The target is a STAS domain-containing protein from Cerasicoccus.

Target sequence: MSTEHFTVQDLENGRLILLQGQLHAAACGSMNDDLLAVCEETDGPVTFDLGGVSFVASSFLRTVLTVNRAKARDAGFAIINVQPEVKKVFKMAGLWDALGMSKTN

Starting nanobody, with each chain numbered sequentially: QVQLVESGGGLVQAGGSLRLSCAASGSLSGIIEMGWYRQAPGKQRELVAAILLGIFTSYADSVKGRFTISRDNAKNTVYLQMNSLKPGDTAVYYCNLDLLRGLIFYDYWGQGTQVTVSS

The two are predicted to dock like this:
């Protein structure tokens, strides 16, 4: 599945989701629903690659927490390649360590 | 238990200016984002401007260079300065507040304030 904000790559175990762009509230509306649907249909672990992401809004952070709640205990959830400005957002929101991002970035 | 009170809307001629205010009160620990959305008749609600964590601003392309969002952290008040107004800016403007507490998001909306820009 591919949209203007993300591409899904099937792995031998799980899926890699490559996100890109500025994930503003307006841009995040349908994207967030599509992301949740992809994660729900994935039996294995999910990884978000934020290497192409230069900005995140609170609606994206909400989606990340929803995916983390659904996946982290069982199949697994990781976030990688976070750019410095986006890292600041996750840290200031108190989510960097809570989401295990210090271990994967 | 959060209350958002918008003010500053009204009727203005094209090219004019308005300043919207939104005062937040109640249980406000964990504010993550405050912002303004607008909805014109027959249209979907759209982002106008937001300020994330008090410092990261974003704007819709249609308002960049004309609108400025700012926040008074001491008063938990967000402002939208709207300059060079166009008839296409006519809409109900809504204040939005997102809180993050214990990894749970809460969102709140004001009742809206009408902005009408006459040609």
């Amino acid at each position: 599945m591919s949209t203007e904000h993300f591409t899904v790559q099937d792995l031998e175990n799980g899926r890699l989701i490559l996100l890109q762009g500025q994930l503003h509230a307006a841009a995040c509306g349908s994207m967030n629903d599509d992301l949740l649907a992809v994660c729900e249909e994935t039996d294995g672990p999910v990884t978000f690659d934020l290497g192409g992401v230069s900005f995140v809004a609170s609606s994206f952070l909400r989606t990340v927490l929803t995916v983390n709640r659904a996946k982290a205990r069982d199949a697994g959830f990781a976030i990688i390649n976070v750019q410095p400005e986006v890292k600041k957002v996750f840290k200031m929101a108190g989510l960097w360590d809570a989401l295990g991002m210090s271990k994967t970035n | 238990q959060v209350q958002l009170v918008e003010s500053g809307g009204g009727l203005v001629q094209a090219g004019g200016s308005l300043r919207l205010s939104c005062a937040a009160s109640g249980s406000l620990s964990g504010i993550i984002e405050m912002g303004w959305y607008r909805q014109a008749p027959g249209k979907q609600r759209e982002l106008v401007a937001a300020i994330l964590l008090g410092i990261f601003t974003s704007y819709a392309d249609s308002v960049k260079g004309r609108f400025t969002i700012s926040r008074d952290n001491a008063k938990n008040t967000v402002y939208l300065q709207m300059n060079s107004l166009k008839p296409g800016d006519t809409a109900v403007y809504y204040c939005n507040l997102d809180l993050l507490r214990g990894l749970i998001f809460y969102d709140y909306w004001g009742q809206g304030t009408q902005v009408t820009v006459s040609s």

All structures and binding effects described here are computed estimates that await experimental confirmation.

## Variant 1: S58K+F105N+D107E

S58K+F105N+D107E is expected to weaken binding greatly. In the parent, meaning the best design so far, binder S58 touches target F55, F105 lies against target S58, L61, R62 and L65, and D107 forms a salt bridge with target R62. The variant cannot be placed reliably, so loss of the aromatic packing is only one possible cause. The starting design remains the parent.

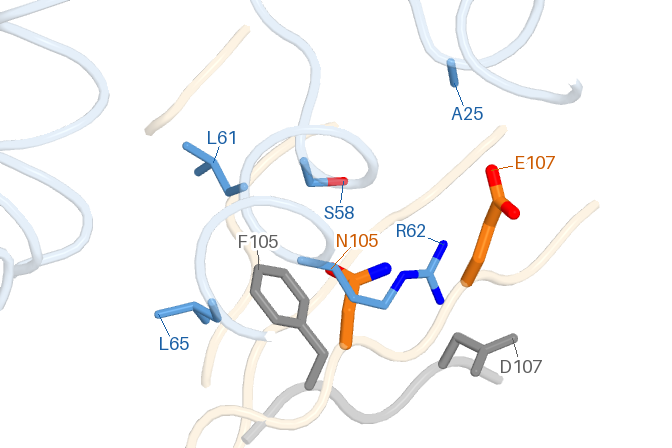
F105N and D107E near target L61, R62 and L65, with old side chains gray, new ones orange and target residues blue. Here and below, any dashes link polar atoms that lie close in one sampled model; a bond that most other predictions lack is treated as absent in the text.

## Variant 2: L53F+I55L+L100F

Swapped into the parent, L53F+I55L+L100F leaves predicted binding about the same. Binder residue 53 trades target V89 for A93, residue 55 keeps target M92, and F100 reaches target L65 as binder L103 leaves it. The hydrophobic contacts seem merely redistributed, and the replacements are not kept.

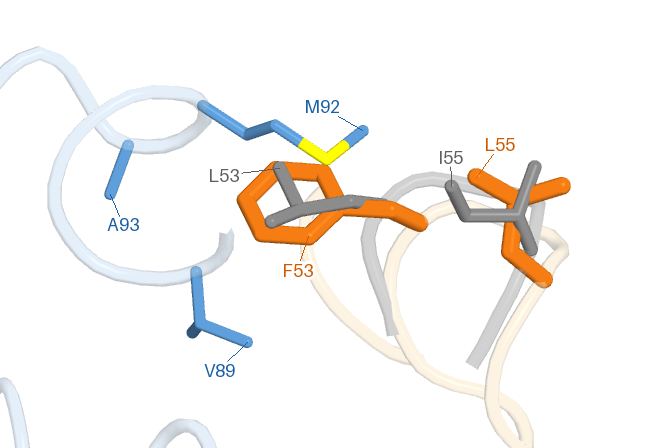
L53F and I55L beside target V89, M92 and A93.

## Variant 3: I32V+D98Y

The I32V+D98Y variant shows poorer predicted binding. The shorter valine no longer reaches target A93, while tyrosine rests on target S58 but gives up the aspartate's hydrogen bond to it and salt bridge with target R62. Either replacement could be responsible.

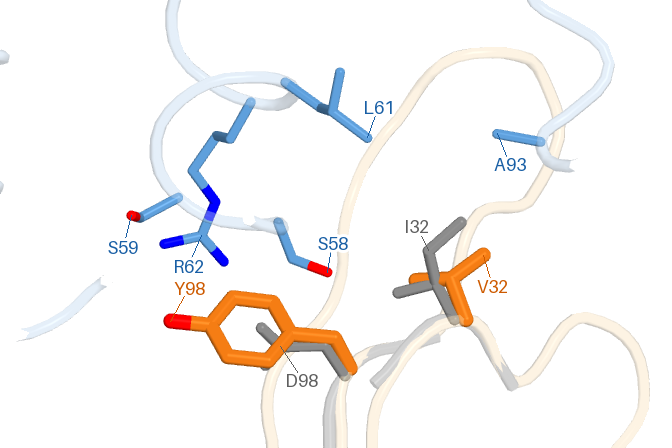
D98Y and I32V with target S58, R62 and A93.

## Variant 4: F56W

Assessed against the parent, F56W is predicted to bind better. Phenylalanine at this CDR2 position contacts target V89 and M92. Tryptophan keeps both, extends to target F55, E85 and K88, and hydrogen bonds to E85. Its larger ring system and NH donor plausibly suit a hydrophobic patch bordered by charged residues. This variant becomes the parent.

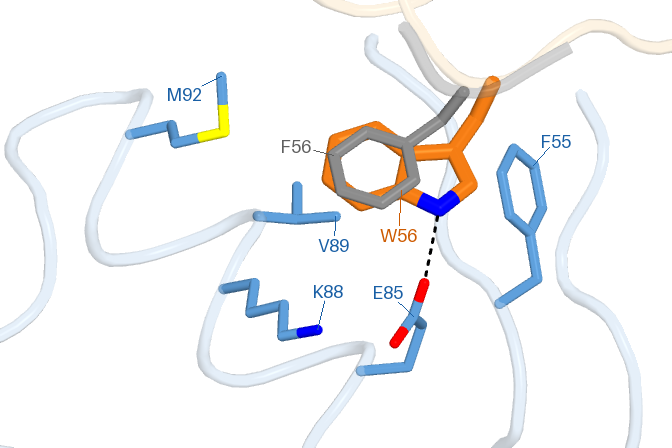
F56W among target F55, E85, K88, V89 and M92.

## Variant 5: W56L

W56L is expected to weaken binding sharply. Leucine retains only target F55, losing target E85, K88, V89 and M92. Hydrophobicity alone appears insufficient without the reach and hydrogen bond of the indole.

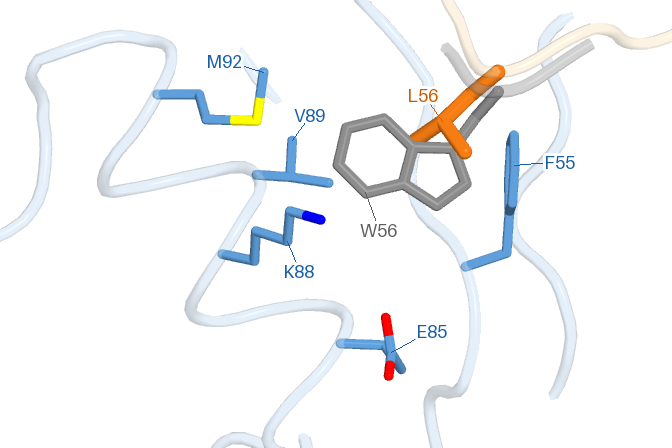
W56L with target F55, E85, V89 and M92.

## Variant 6: W56R

Introduced into the parent, W56R greatly impairs modelled binding. Arginine keeps target F55 and forms a salt bridge with target E85, but leaves target K88, V89 and M92. The charge pair apparently cannot make up for the broad ring contact.

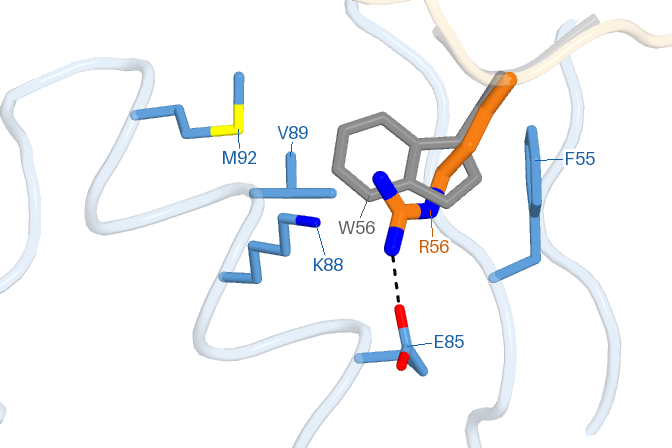
W56R near target F55, E85 and K88.

## Variant 7: L52T+S58Y+L100Y

The L52T+S58Y+L100Y variant shows much poorer predicted binding. In the parent, L52 contacts target F55 and V89, L100 contacts target L95, and binder S58 has no stable partner. Lost hydrophobic packing or added bulk could be at fault, but no dependable model of the complex emerges to distinguish them.

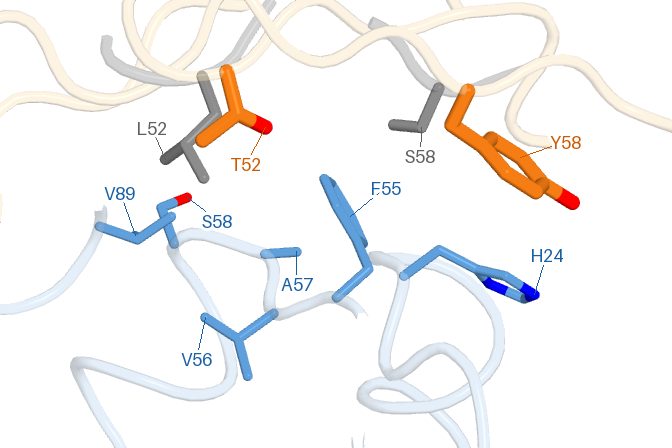
L52T and S58Y near target H24, F55 and V89.

## Variant 8: I32Y

Compared with the parent, I32Y is judged far worse in predicted binding. The CDR1 isoleucine sits against target L61 and A93, whereas tyrosine finds no lasting contact. Binder E33 and F105 gain interactions with target S58 without offsetting the loss, which suggests that this site accommodates a large polar ring poorly.

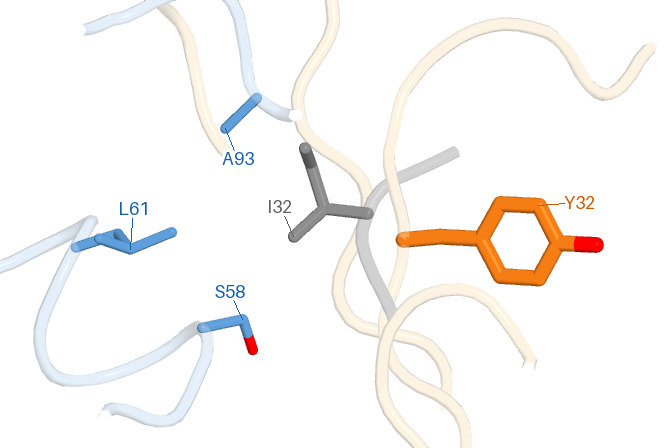
I32Y beside target S58, L61 and A93.

## Variant 9: G102V

G102V is expected to leave binding essentially unchanged. The CDR3 glycine only grazes target L95, and valine has no steady partner, consistent with a position at the margin of the interface. New polar contacts from binder L103 and D107 to target R69 and R62 bring no evident benefit, and the parent is retained.

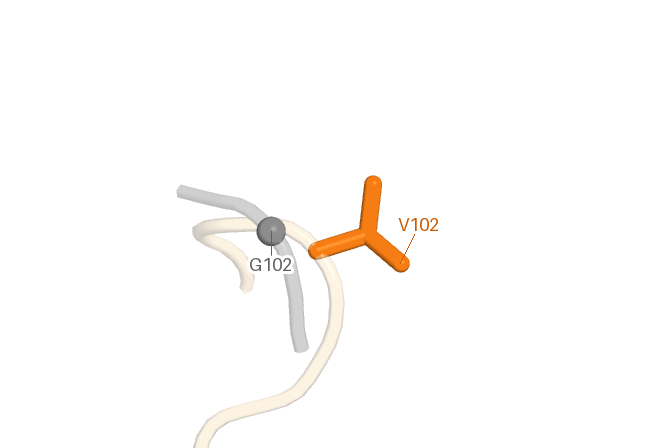
G102V, with no target residue close enough to be drawn.

## Variant 10: L53A+S58L+L100F

Placed in the parent, L53A+S58L+L100F severely impairs predicted binding. Binder F100 spreads from target L95 onto L61, R62, L65 and A93, and binder L58 meets target H24. CDR2 nevertheless loosens: residues 52 and 53 lose target V89, I55 loses target M92, and W56 loses its hydrogen bond to target E85. These losses probably outweigh the added packing.

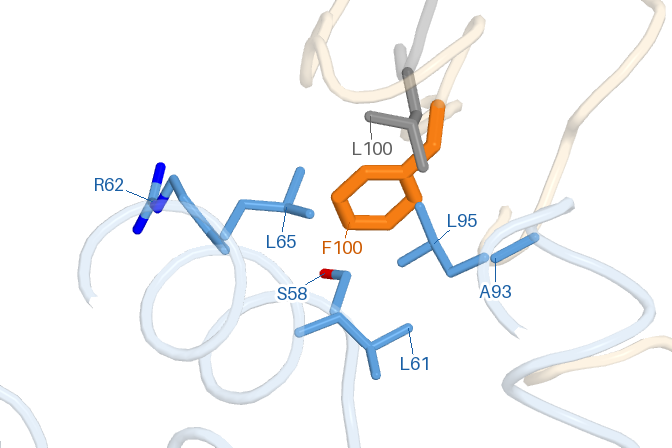
L100F among target L61, R62, L65, A93 and L95.

## Variant 11: E33I+L52Y+W56F

The E33I+L52Y+W56F variant shows far poorer computed binding, with no reliable bound arrangement. Isoleucine cannot reproduce the hydrogen bond from E33 to the backbone of target S58, and tyrosine adds bulk where L52 meets target F55 and V89. W56F also reverses an earlier gain, although each replacement's share is unknown.

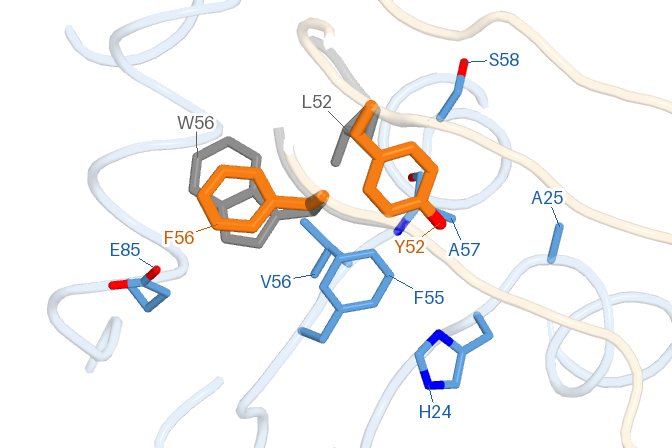
W56F and L52Y, laid onto the parent's pose, near target F55, S58 and E85.

## Variant 12: E33R+W56Y+L100D

Set against the parent, E33R+W56Y+L100D is predicted to bind much worse. It reverses the charge beside target S58, removes the indole that bonds to target E85, and puts a carboxylate where leucine meets target L95. Each is a plausible liability, but the modelled complex is too uncertain to reveal new contacts.

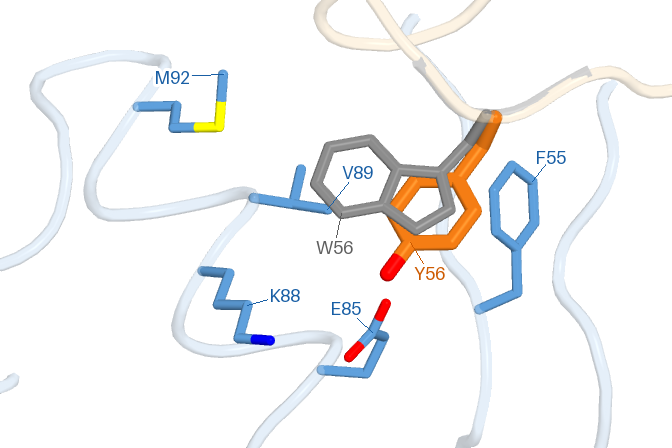
W56Y, laid onto the parent's pose, with target F55, E85, V89 and M92.

## Variant 13: I32L+S58D+G102Y

I32L+S58D+G102Y is expected to strengthen binding. Where serine has no stable partner, binder D58 contacts target H24 and F55 and hydrogen bonds to target H24 and the A25 backbone. Binder L32 keeps target L61 and exchanges target A93 for S58, while Y102 makes no persistent contact. The aspartate, a good hydrogen bond acceptor, is the likeliest contributor, though it is not isolated here. All three replacements pass into the new parent.

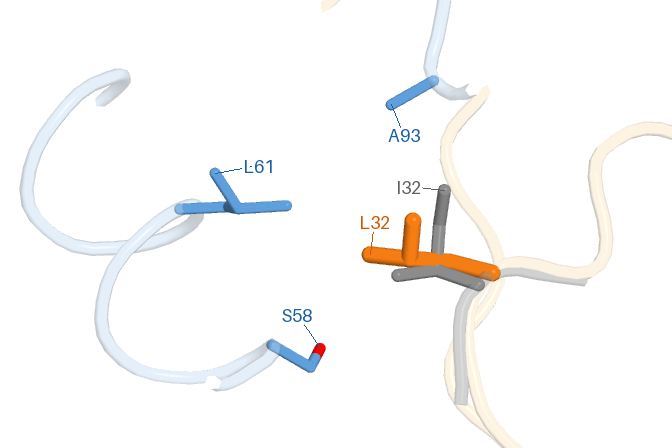
I32L with target S58, L61 and A93.

## Variant 14: L32I+L52P+D58R

Swapped into the parent, L32I+L52P+D58R greatly reduces predicted binding and leaves the binder's position unresolved. Arginine removes the carboxylate that engages target H24 and A25, and proline may distort CDR2 where L52 contacts target S58 and V89. L32I, beside target S58 and L61, is chemically the mildest of the three.

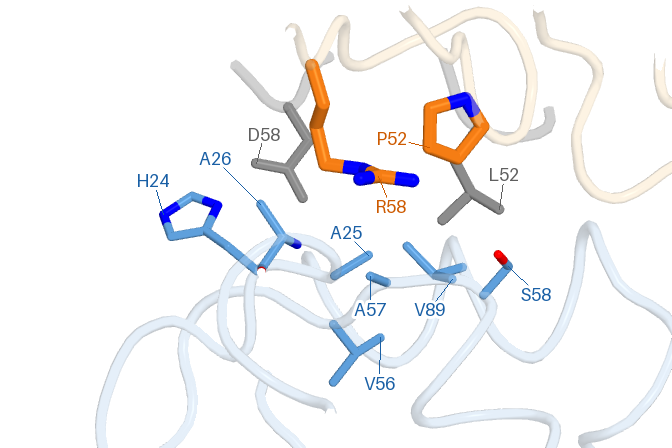
D58R and L52P near target H24, A25, S58 and V89.

## Variant 15: W56D+D58S+L103M

The W56D+D58S+L103M variant shows much weaker modelled binding. Binder D56 touches only target F55, and binder S58 stays against target H24 without either of the aspartate's hydrogen bonds. M103 gains target L65 and L95 but loses the backbone hydrogen bond to target R69. The CDR2 losses probably dominate.

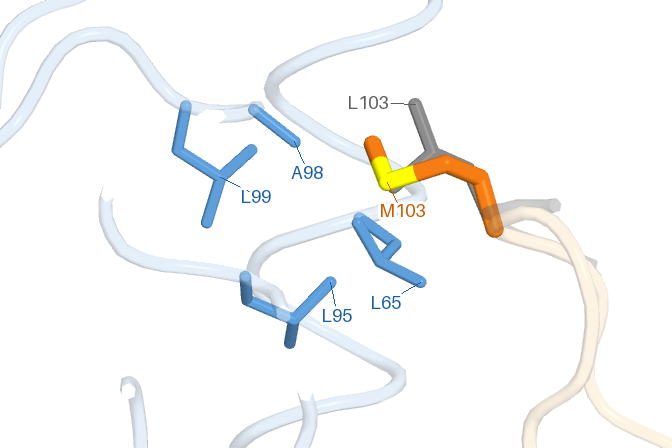
L103M beside target L65, L95 and A98.

## Variant 16: L32N+L53F

Relative to the parent, L32N+L53F is judged far worse in predicted binding. Asparagine hydrogen bonds to target S58 but gives up target L61, and phenylalanine loses target V89. Because L53F is tolerated in variant 2, the polar residue at position 32 is the stronger suspect, although the backgrounds differ.

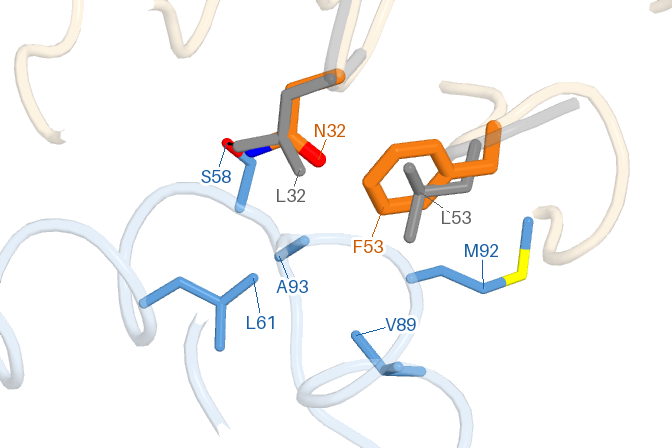
L53F and L32N with target S58, L61, V89 and M92.

## Variant 17: L32I+D98A

L32I+D98A is expected to improve binding. Binder I32 only brushes target L61 and A93, where leucine lies against target S58 and L61. Binder A98 forfeits a hydrogen bond to target S58 and a salt bridge with target R62. Elsewhere, W56 regains target F55, L103 regains target L65, and E33 shifts its hydrogen bond from the backbone to the side chain of target S58.

The contacts do not readily explain the gain, though the aspartate may cost more to desolvate than its bonds repay. Both replacements are carried forward.

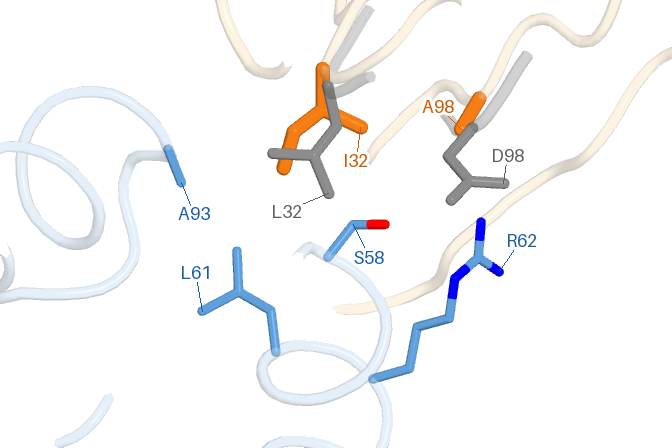
L32I and D98A near target S58, L61, R62 and A93.

## Variant 18: W56R+D58G+A98D

Introduced into the parent, W56R+D58G+A98D strongly impairs computed binding. Arginine loses target V89 and M92 and brings a positive charge close to target K88, while glycine abandons target H24 and A25. Binder D98 recovers its hydrogen bond to target S58, apparently to little avail with both CDR2 sites disrupted.

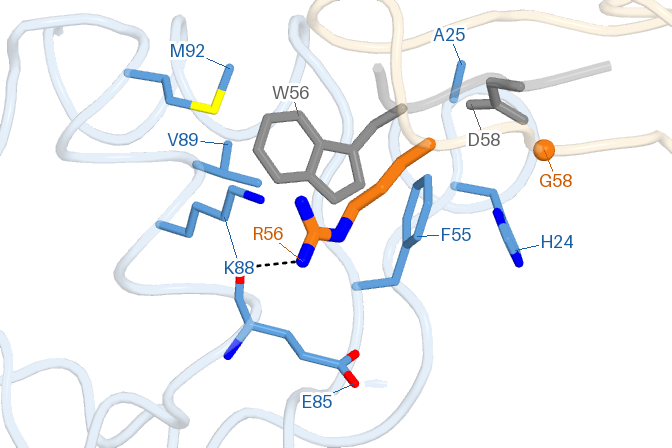
W56R and D58G with target H24, A25, E85 and K88.

## Variant 19: D58S

The D58S variant shows poorer predicted binding. Serine merely grazes target F55, and the hydrogen bonds to target H24 and the A25 backbone disappear. This single reversion supports a contribution from the aspartate itself, which is retained.

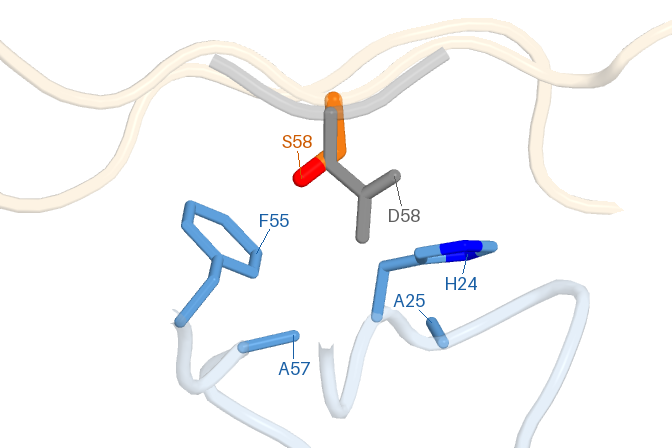
D58S beside target H24, A25 and F55.

## The resulting design

The best design is variant 17, which carries F56W+S58D+D98A+G102Y relative to the starting nanobody. It is predicted to bind far better than the start, with a confidently modelled interface.

Final sequence: QVQLVESGGGLVQAGGSLRLSCAASGSLSGIIEMGWYRQAPGKQRELVAAILLGIWTDYADSVKGRFTISRDNAKNTVYLQMNSLKPGDTAVYYCNLALLRYLIFYDYWGQGTQVTVSS

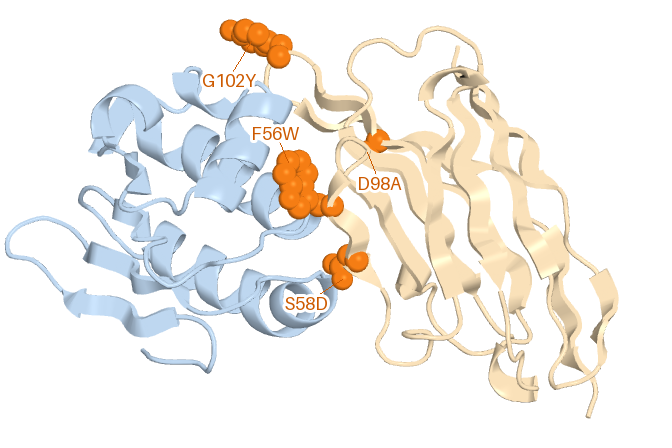
The final complex, with the target pale blue, the binder pale orange and side chains that differ from the start as orange spheres.

## What the target favors

The predictions most clearly favor two CDR2 residues, each tested alone. Tryptophan at binder position 56 covers target F55, K88, V89 and M92 while hydrogen bonding to target E85, and aspartate at position 58 engages target H24 and the A25 backbone.

Hydrophobic side chains supply much of the remaining interface: binder L53 and I55 around target M92, L100 on target L95, and L103 and F105 along the target helix bearing L65. Binder E33 and D107 add polar links to target S58 and R62, respectively. These positions change only in combination, so their individual requirements are less certain. Binder position 32 appears to prefer isoleucine or leucine, position 98 accommodates alanine, and position 102 seems permissive.

The predictions disfavor smaller or charged residues at binder position 56, loss of the carboxylate at 58, and tyrosine or probably asparagine at 32. They also argue against adding a salt bridge or extra CDR3 packing at the expense of CDR2's hold on target V89 and M92.